A nanobody against a DUF1905 domain protein

The binder covers an aromatic-rich surface of strands and loops on a DUF1905 domain-containing protein from the Terrabacteria group. All structures and binding effects here come from prediction, not from laboratory measurement.

Target sequence: MHIVFDGEIIFWRGPAPWYFVTVPEVESREIKAISNVVTYGWGVIPVRVRIGDTEWKTSLFPKDDRYLVPIKADIRKAEQLEEGDEVTVELEIQE

Starting nanobody: QVQLVESGGGLVQPGRSLRLSCAASGYSDVPMFDAWYRQAPGKQRELVASIIIFGKKNYADSVKGRFTISRDNGKNTVYLQMNSLKPEDTAVYYCNVDGLDYWGQGTQVTVSS

In silico complex, binder last:
């Protein structure tokens, strides 16, 4: 499954600080429809992500009927990303 | 390289407790997802417990109420507190971070009279 969307980078303080992009509602429903096949447990989904010229592996995790895409620190540095930036996100989920 | 080291297993009597630890190294961020799996002889590896970065915890029905997963971000260590152990909990226990295909040697838990 290949998904492309635009989203805003959000900061979450939490138990540890993380940056995310939220998958939009329509795309989240498409991902949820295949979650039972692609999840490695409790709705957490392995994914390949691309922003700009950088591609990496991570996981989608479910929150509030959507999915969050974590943006690791080395990715943010490479693409010069900050909280509030609008980015185009490409997801590849292996079925 | 990501390295996972499980510890804290042993031989215990039914009804006793053990606390497993998993130390991760070579991983540059705090994991978003930590999990414990177990594999008994002749069975497939099964997911036992997980904790996500927001603190939400999930458990297999067979261990719910007896096992508790937790994480110390300062030590980059995830724990599994196993109370009221039963013979069916006998297995090699493995930790996993972010669902990646990196596995340690595991730690043996044996519950027997």
């Amino acid at each position: 499954m290949h998904i492309v969307f635009d989203g805003e980078i959000i900061f979450w303080r939490g138990p540890a600080p993380w940056y995310f992009v939220t998958v939009p509602e329509v795309e989240s429903r498409e991902i949820k429809a295949i979650s039972n096949v692609v999840t490695y447990g409790w709705g957490v989904i392995p994914v390949r992500v691309r922003i700009g010229d950088t591609e990496w592996k991570t996981s989608l995790f479910p929150k509030d009927d959507r999915y969050l895409v974590p943006i690791k620190a080395d990715i943010r540095k490479a693409e010069q990303l900050e909280e509030g930036d609008e980015v185009t996100v490409e997801l590849e989920i292996q079925e | 390289q990501v390295q996972l080291v499980e510890s804290g297993g042993g031989l215990v009597q039914p009804g006793r407790s053990l606390r497993l630890s998993c130390a991760a190294s070579g991983y540059s961020d705090v994991p978003m997802f930590d999990a414990w799996y177990r594999q008994a002889p002749g069975k497939q590896r099964e997911l036992v417990a997980s904790i996500i970065i927001f603190g939400k915890k999930n458990y297999a029905d067979s261990v719910k109420g007896r096992f508790t997963i937790s994480r110390d971000n300062g030590k980059n260590t995830v724990y599994l507190q196993m109370n009221s152990l039963k013979p069916e909990d006998t297995a090699v226990y493995y930790c996993n971070v972010d669902g990646l295909d990196y596995w340690g040697q595991g730690t043996q838990v044996t519950v027997s009279s």

Numbering is sequential along each chain, not by an antibody scheme. The binder's CDR1 loop lies over target Trp18, Phe20 and Phe61, CDR2 reaches target Trp12 and Trp42, and CDR3 borders target Tyr40 and Ser59. Each design mutates the current lead, initially the starting nanobody.

Design 1 combines Phe33→Leu, Phe54→Glu and Asp98→Asn. Phe33 touches target Tyr40 and Val44, Phe54 nestles among target Trp12, Phe20, Lys63 and Leu68, and Asp98 makes a backbone hydrogen bond with target Ser59. The predicted effect is negative, with no reliable placement of the binder. A carboxylate probably suits the largely nonpolar site of Phe54 poorly.

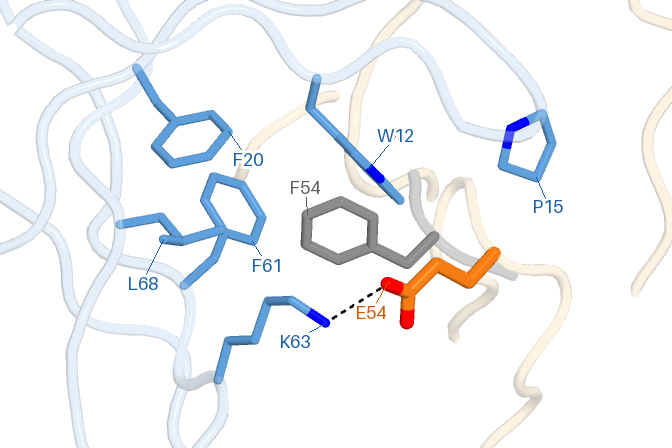
Phe54→Glu near target Trp12, Phe20 and Leu68, with the old side chain gray, the new orange and target residues blue. Only one of the repeated predictions is pictured each time, with dashes for its possible hydrogen bonds; the text follows the consensus of the predictions, so the two can differ.

Design 2 carries Asp29→Arg, Ile53→Val and Tyr59→Gly. Asp29 rests on target Trp18, Ile53 on target Trp12, Ala16 and Trp18, while Tyr59 grazes target Trp42. The set is computed to be unfavorable, and its geometry is uncertain. Arginine may be repelled by nearby basic residues on the target.

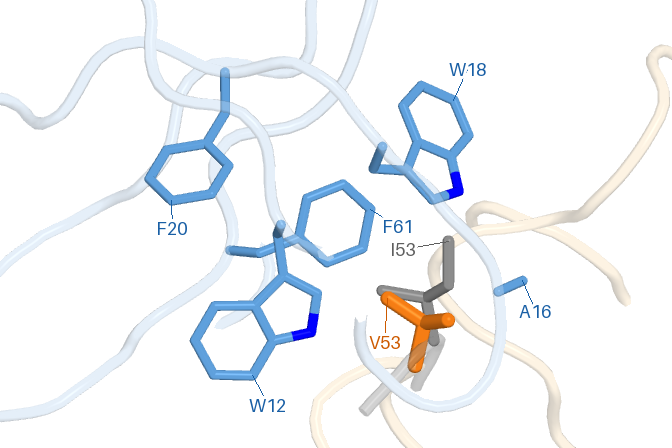
Ile53→Val beside target Trp12, Ala16 and Trp18.

Design 3 makes Phe33→Ile, Ile53→Tyr and Asp98→Thr, at contacts with target Tyr40, Trp12 and Ser59 respectively. Its predicted effect is negative. No dependable complex emerges, but tyrosine may be too bulky beside the target's tryptophans.

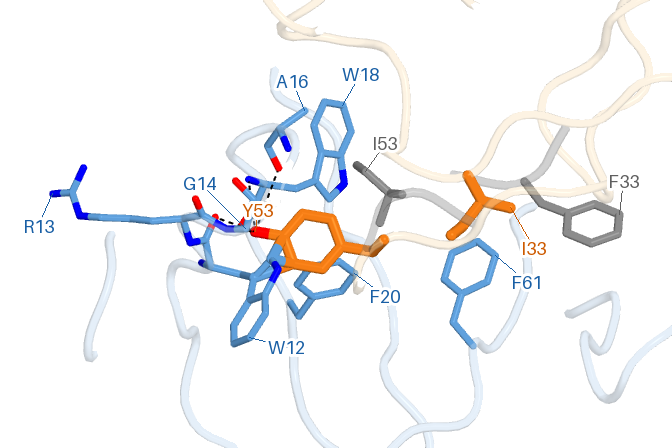
Ile53→Tyr and Phe33→Ile with target Trp12, Trp18 and Phe61.

Design 4 brings Met32→Leu, Ile53→Val and Gly99→Ala. Met32 sits among target Trp18, Phe20, Phe61 and Pro70, Ile53 meets the tryptophans, and Gly99 has a backbone hydrogen bond with target Tyr40. The result is computed to be about neutral, so the current lead stays. These conservative mutations may be tolerated, though their contacts are unresolved.

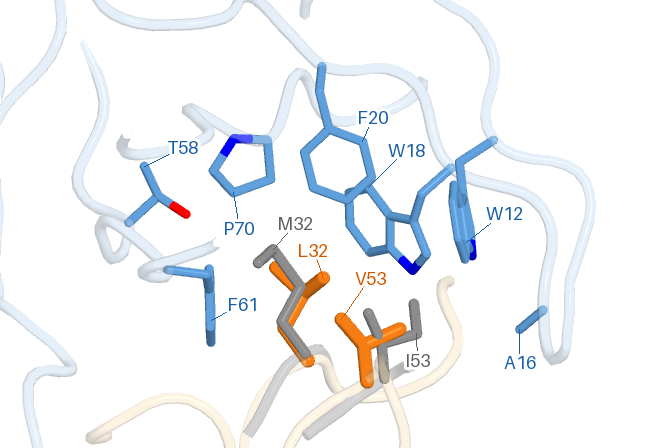
Met32→Leu and Ile53→Val among target Trp18, Phe20 and Pro70.

Design 5 joins Phe33→Ile, Ile53→Met, Asn58→Leu and Asp98→Val, replacing residues that touch target Tyr40, Trp12, Trp42 and Ser59 respectively. Together they are computed to be unfavorable, leaving the binder's position unclear. Extra hydrophobicity alone apparently does not suffice.

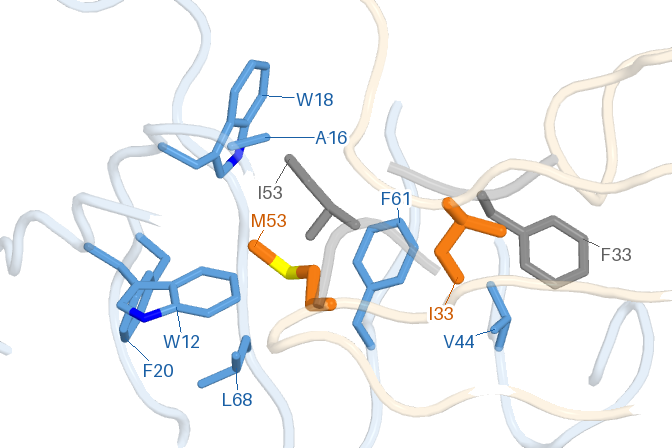
Ile53→Met and Phe33→Ile near target Trp12, Val44 and Phe61.

Design 6 carries Asp29→Glu, Met32→Leu and Ile52→Thr. Asp29 leans on target Trp18, Met32 occupies the aromatic cluster, and Ile52 brushes target Phe61. The predicted effect is positive, and this becomes the current lead. Glu29 keeps its packing and hydrogen-bonds to the backbone of target Ala73, Leu32 retains methionine's partners, and Thr52 has no lasting contact. Glutamate's longer reach plausibly helps, although no mutation is isolated.

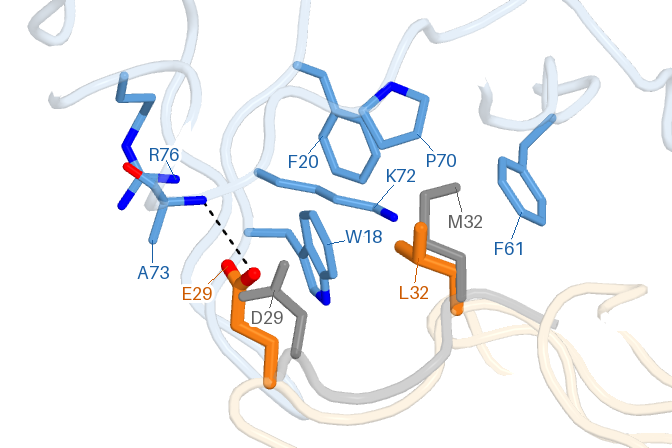
Met32→Leu and Asp29→Glu with target Trp18, Phe61 and Ala73.

Design 7 combines Ser28→Thr, Val30→Pro, Asp98→Glu and Gly99→Val. Ser28 has no steady partner, Val30 touches target Ala16 and makes a backbone hydrogen bond with target Trp18, and Asp98 and Gly99 now only skim target Tyr40. The predicted effect is roughly neutral, and nothing is kept. Pro30 preserves valine's contacts, Val99 meets target Ser59, and Glu29 gains target Lys72 and Ala73, additions that bring no evident benefit.

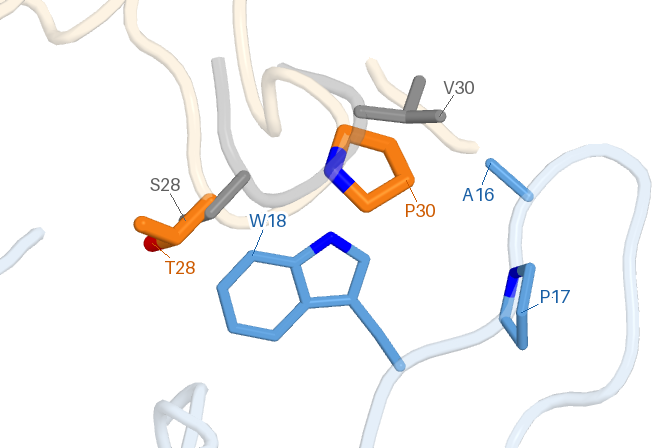
Val30→Pro and Ser28→Thr beside target Ala16, Pro17 and Trp18.

Design 8 makes Phe33→Leu, Asp98→Glu and Leu100→Gly. Phe33 lies against target Tyr40, Val44 and Phe61, Asp98 grazes target Tyr40 and Ser59, and Leu100 lacks a stable contact. Computed to be favorable, it becomes the current lead. Leu33 gives up target Val44, Glu98 touches only lightly, and Gly100 stays free, while Glu29 settles against target Lys72 and Ala73. Design 7 shares that shift, so the contacts do not explain the gain.

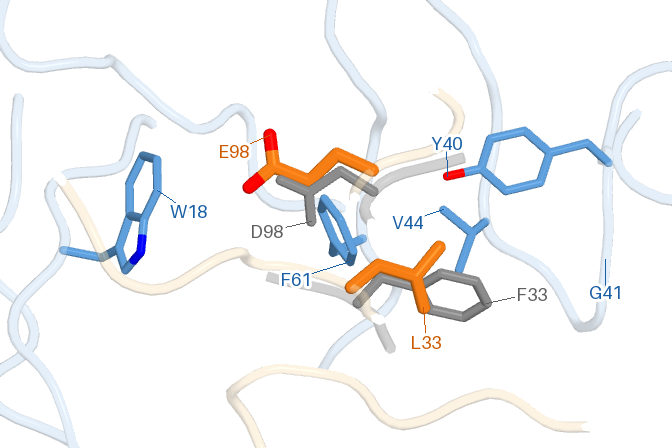
Phe33→Leu and Asp98→Glu near target Tyr40, Val44 and Phe61.

Design 9 brings Glu29→Ile, Ile53→Tyr, Phe54→Tyr and Asn58→Tyr. Glu29 by now forms a salt bridge with target Arg76, Ile53 and Phe54 share target Trp12, and Asn58 touches target Trp42. The predicted effect is strongly negative, without a trustworthy arrangement. Losing the salt bridge and crowding the aromatic surface are both plausible causes.

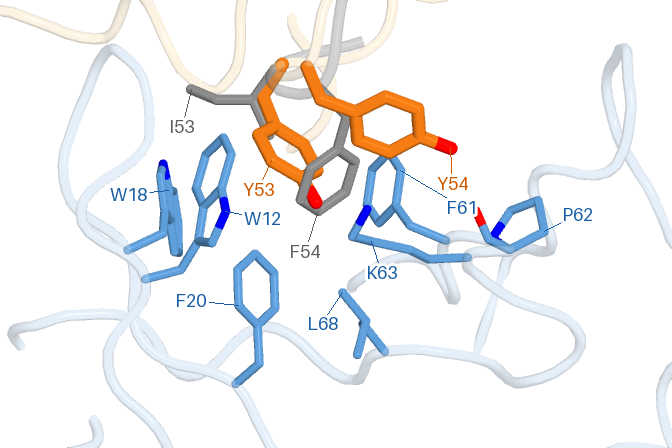
Ile53→Tyr and Phe54→Tyr, overlaid on the earlier pose, with target Trp12, Phe20 and Lys63.

Design 10 joins Leu32→Phe, Thr52→Ser and Ile53→Lys. Leu32 fills the aromatic cluster, Thr52 skims target Phe61, and Ile53 contacts target Trp12 and Trp18. It is computed to be highly unfavorable. The binder cannot be placed securely, perhaps because a ring overfills one nonpolar site while a charge enters another.

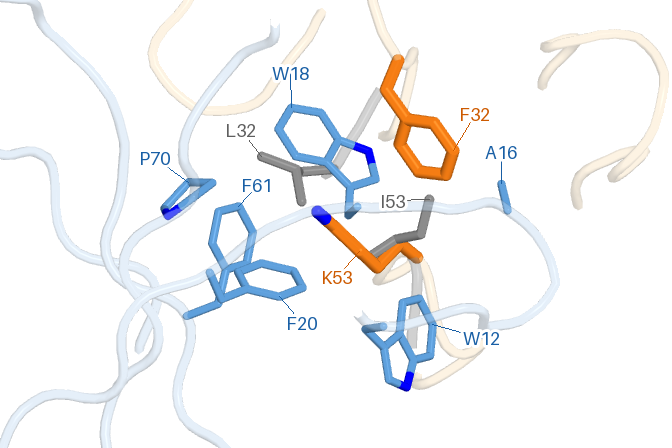
Ile53→Lys and Leu32→Phe, overlaid on the earlier pose, among target Trp12, Trp18 and Phe20.

Design 11 carries Glu29→Val, Leu32→Ile and Phe54→Val, at contacts with target Arg76, Pro70 and Leu68 respectively. Here the predicted effect is sharply negative and the complex ill-defined. Valine can replace neither a charge nor a broad ring, and isoleucine's early branch may fit less well than leucine's.

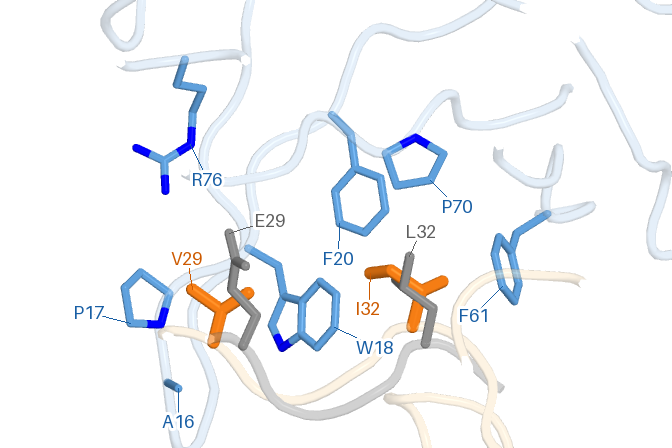
Leu32→Ile and Glu29→Val with target Trp18, Pro70 and Arg76.

Design 12 makes Phe54→Lys, Asn58→Ser and Glu98→Lys. Phe54 adjoins target Phe20 and Lys63, Asn58 meets target Trp42, and Glu98 brushes target Ser59. The combination is computed to be very unfavorable, with no credible docking. Lys54 would probably put charge into a nonpolar site, next to a like charge.

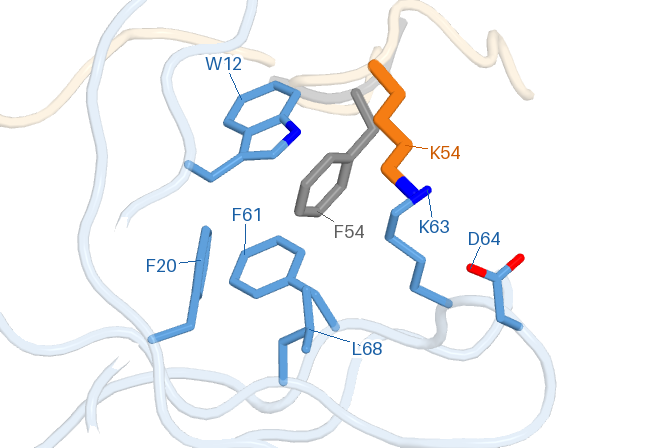
Phe54→Lys, overlaid on the earlier pose, near target Phe20, Lys63 and Leu68.

Design 13 combines Leu33→Ile, Thr52→Phe, Ile53→Leu and Gly99→Leu. Leu33 contacts target Tyr40 and Phe61, which Gly99 and Thr52 respectively graze, and Ile53 contacts target Trp12 and Trp18. The predicted effect is negative. Phe52 and Leu99 reach target Val44, but Ile33 loses target Tyr40, and Leu53 trades target Trp18 for Pro15 and Ala16. The lost aromatic packing may outweigh the additions.

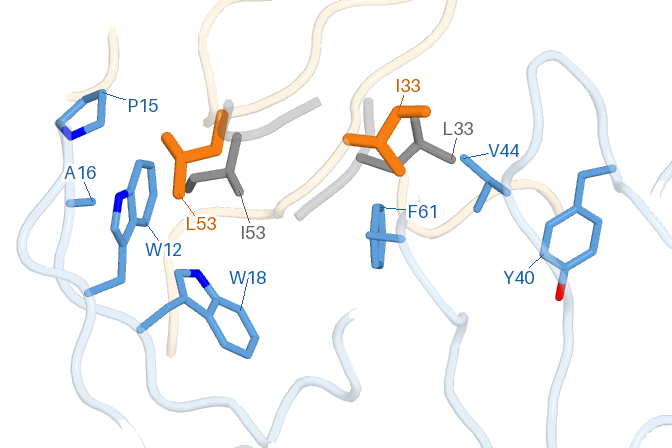
Ile53→Leu and Leu33→Ile with target Trp12, Pro15 and Tyr40.

Design 14 brings Leu33→Gly, Ile53→Trp and Tyr59→Ile. Leu33 and Ile53 rest on those same aromatics, and Tyr59 lightly meets target Trp42. This is computed to be strongly unfavorable. Its structure is uncertain, but glycine likely leaves a gap while tryptophan crowds its neighbors.

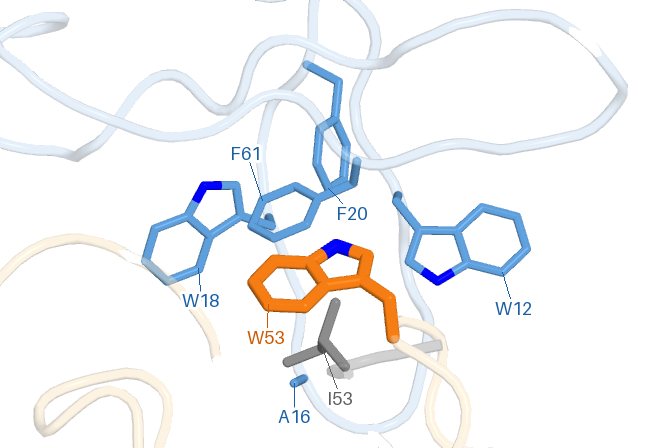
Ile53→Trp beside target Trp12, Ala16 and Trp18.

Design 15 carries Val30→Gly, Ile53→Val, Gly99→Arg and Gly100→Leu. Val30 and Ile53 both engage target Trp18, Gly99 skims target Tyr40, and Gly100 has no steady partner. The predicted effect is positive, making this the current lead. Gly30 keeps the backbone hydrogen bond, Val53 lies against target Ala16 and Trp18, and the restored Leu100 remains free. Arg99 hydrogen-bonds to the backbone of target Val47 and Thr58, despite the like charge of target Lys57 alongside, and Glu98 gains a hydrogen bond to target Ser59. This polar network may underlie the gain, though the mutations are not separated.

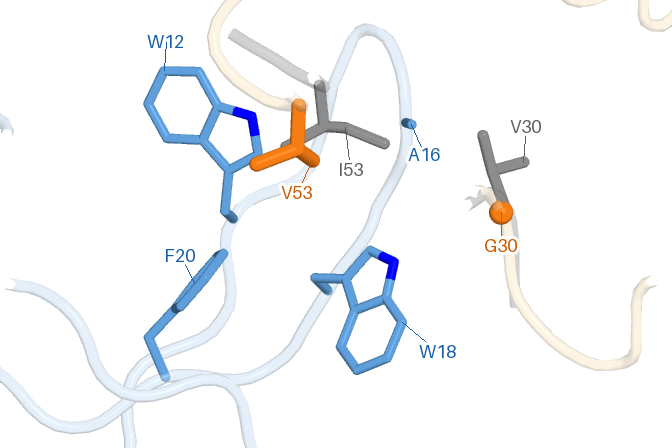
Ile53→Val and Val30→Gly near target Ala16 and Trp18.

Design 16 joins Glu29→Ile, Leu32→Trp and Val53→Leu, all replacing residues that touch target Trp18. It is computed to be highly unfavorable, and no convincing complex forms. Isoleucine cannot pair with target Arg76, and tryptophan probably overfills the aromatic cluster.

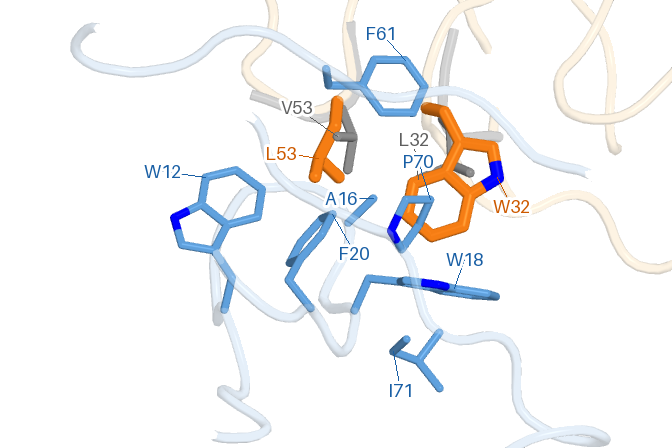
Leu32→Trp and Val53→Leu among target Trp18, Phe20 and Phe61.

Design 15 is the best overall, predicted to be far better than the start, with moderate confidence in its interface. It retains Asp29→Glu, Val30→Gly, Met32→Leu, Phe33→Leu, Ile52→Thr, Ile53→Val, Asp98→Glu and Gly99→Arg.

Final nanobody: QVQLVESGGGLVQPGRSLRLSCAASGYSEGPLLDAWYRQAPGKQRELVASITVFGKKNYADSVKGRFTISRDNGKNTVYLQMNSLKPEDTAVYYCNVERLDYWGQGTQVTVSS

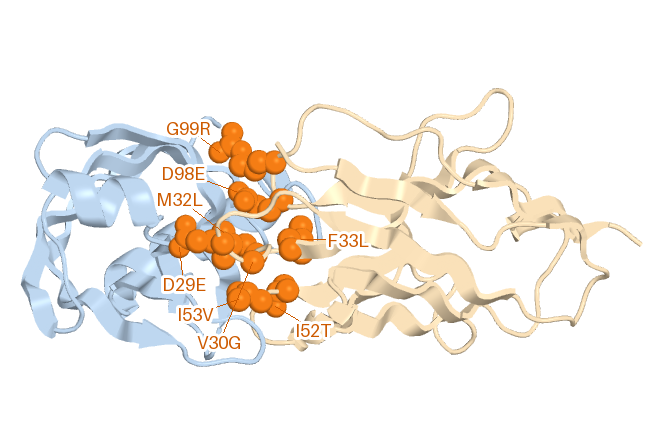
The final complex, target pale blue and binder pale orange, with side chains that differ from the start as orange spheres.

The predictions favor modest aliphatic side chains against this target's aromatics: leucine at binder position 32 among target Trp18, Phe20, Phe61 and Pro70, leucine at 33 against target Tyr40, and valine or isoleucine at 53. Binder Phe54 supplies a ring beside target Trp12, while binder Leu47, Ser50 and Asn58 cover target Trp42. At the rim they favor long polar side chains, with Glu29 reaching target Ala73 and Arg76, Glu98 reaching target Ser59, and Arg99 bonding to the target's backbone. They disfavor aromatics at binder positions 32 and 53, isoleucine or glycine at 33, losing the acid at 29 or 98, and replacing Phe54. Because the mutations always come in groups, each preference remains an inference.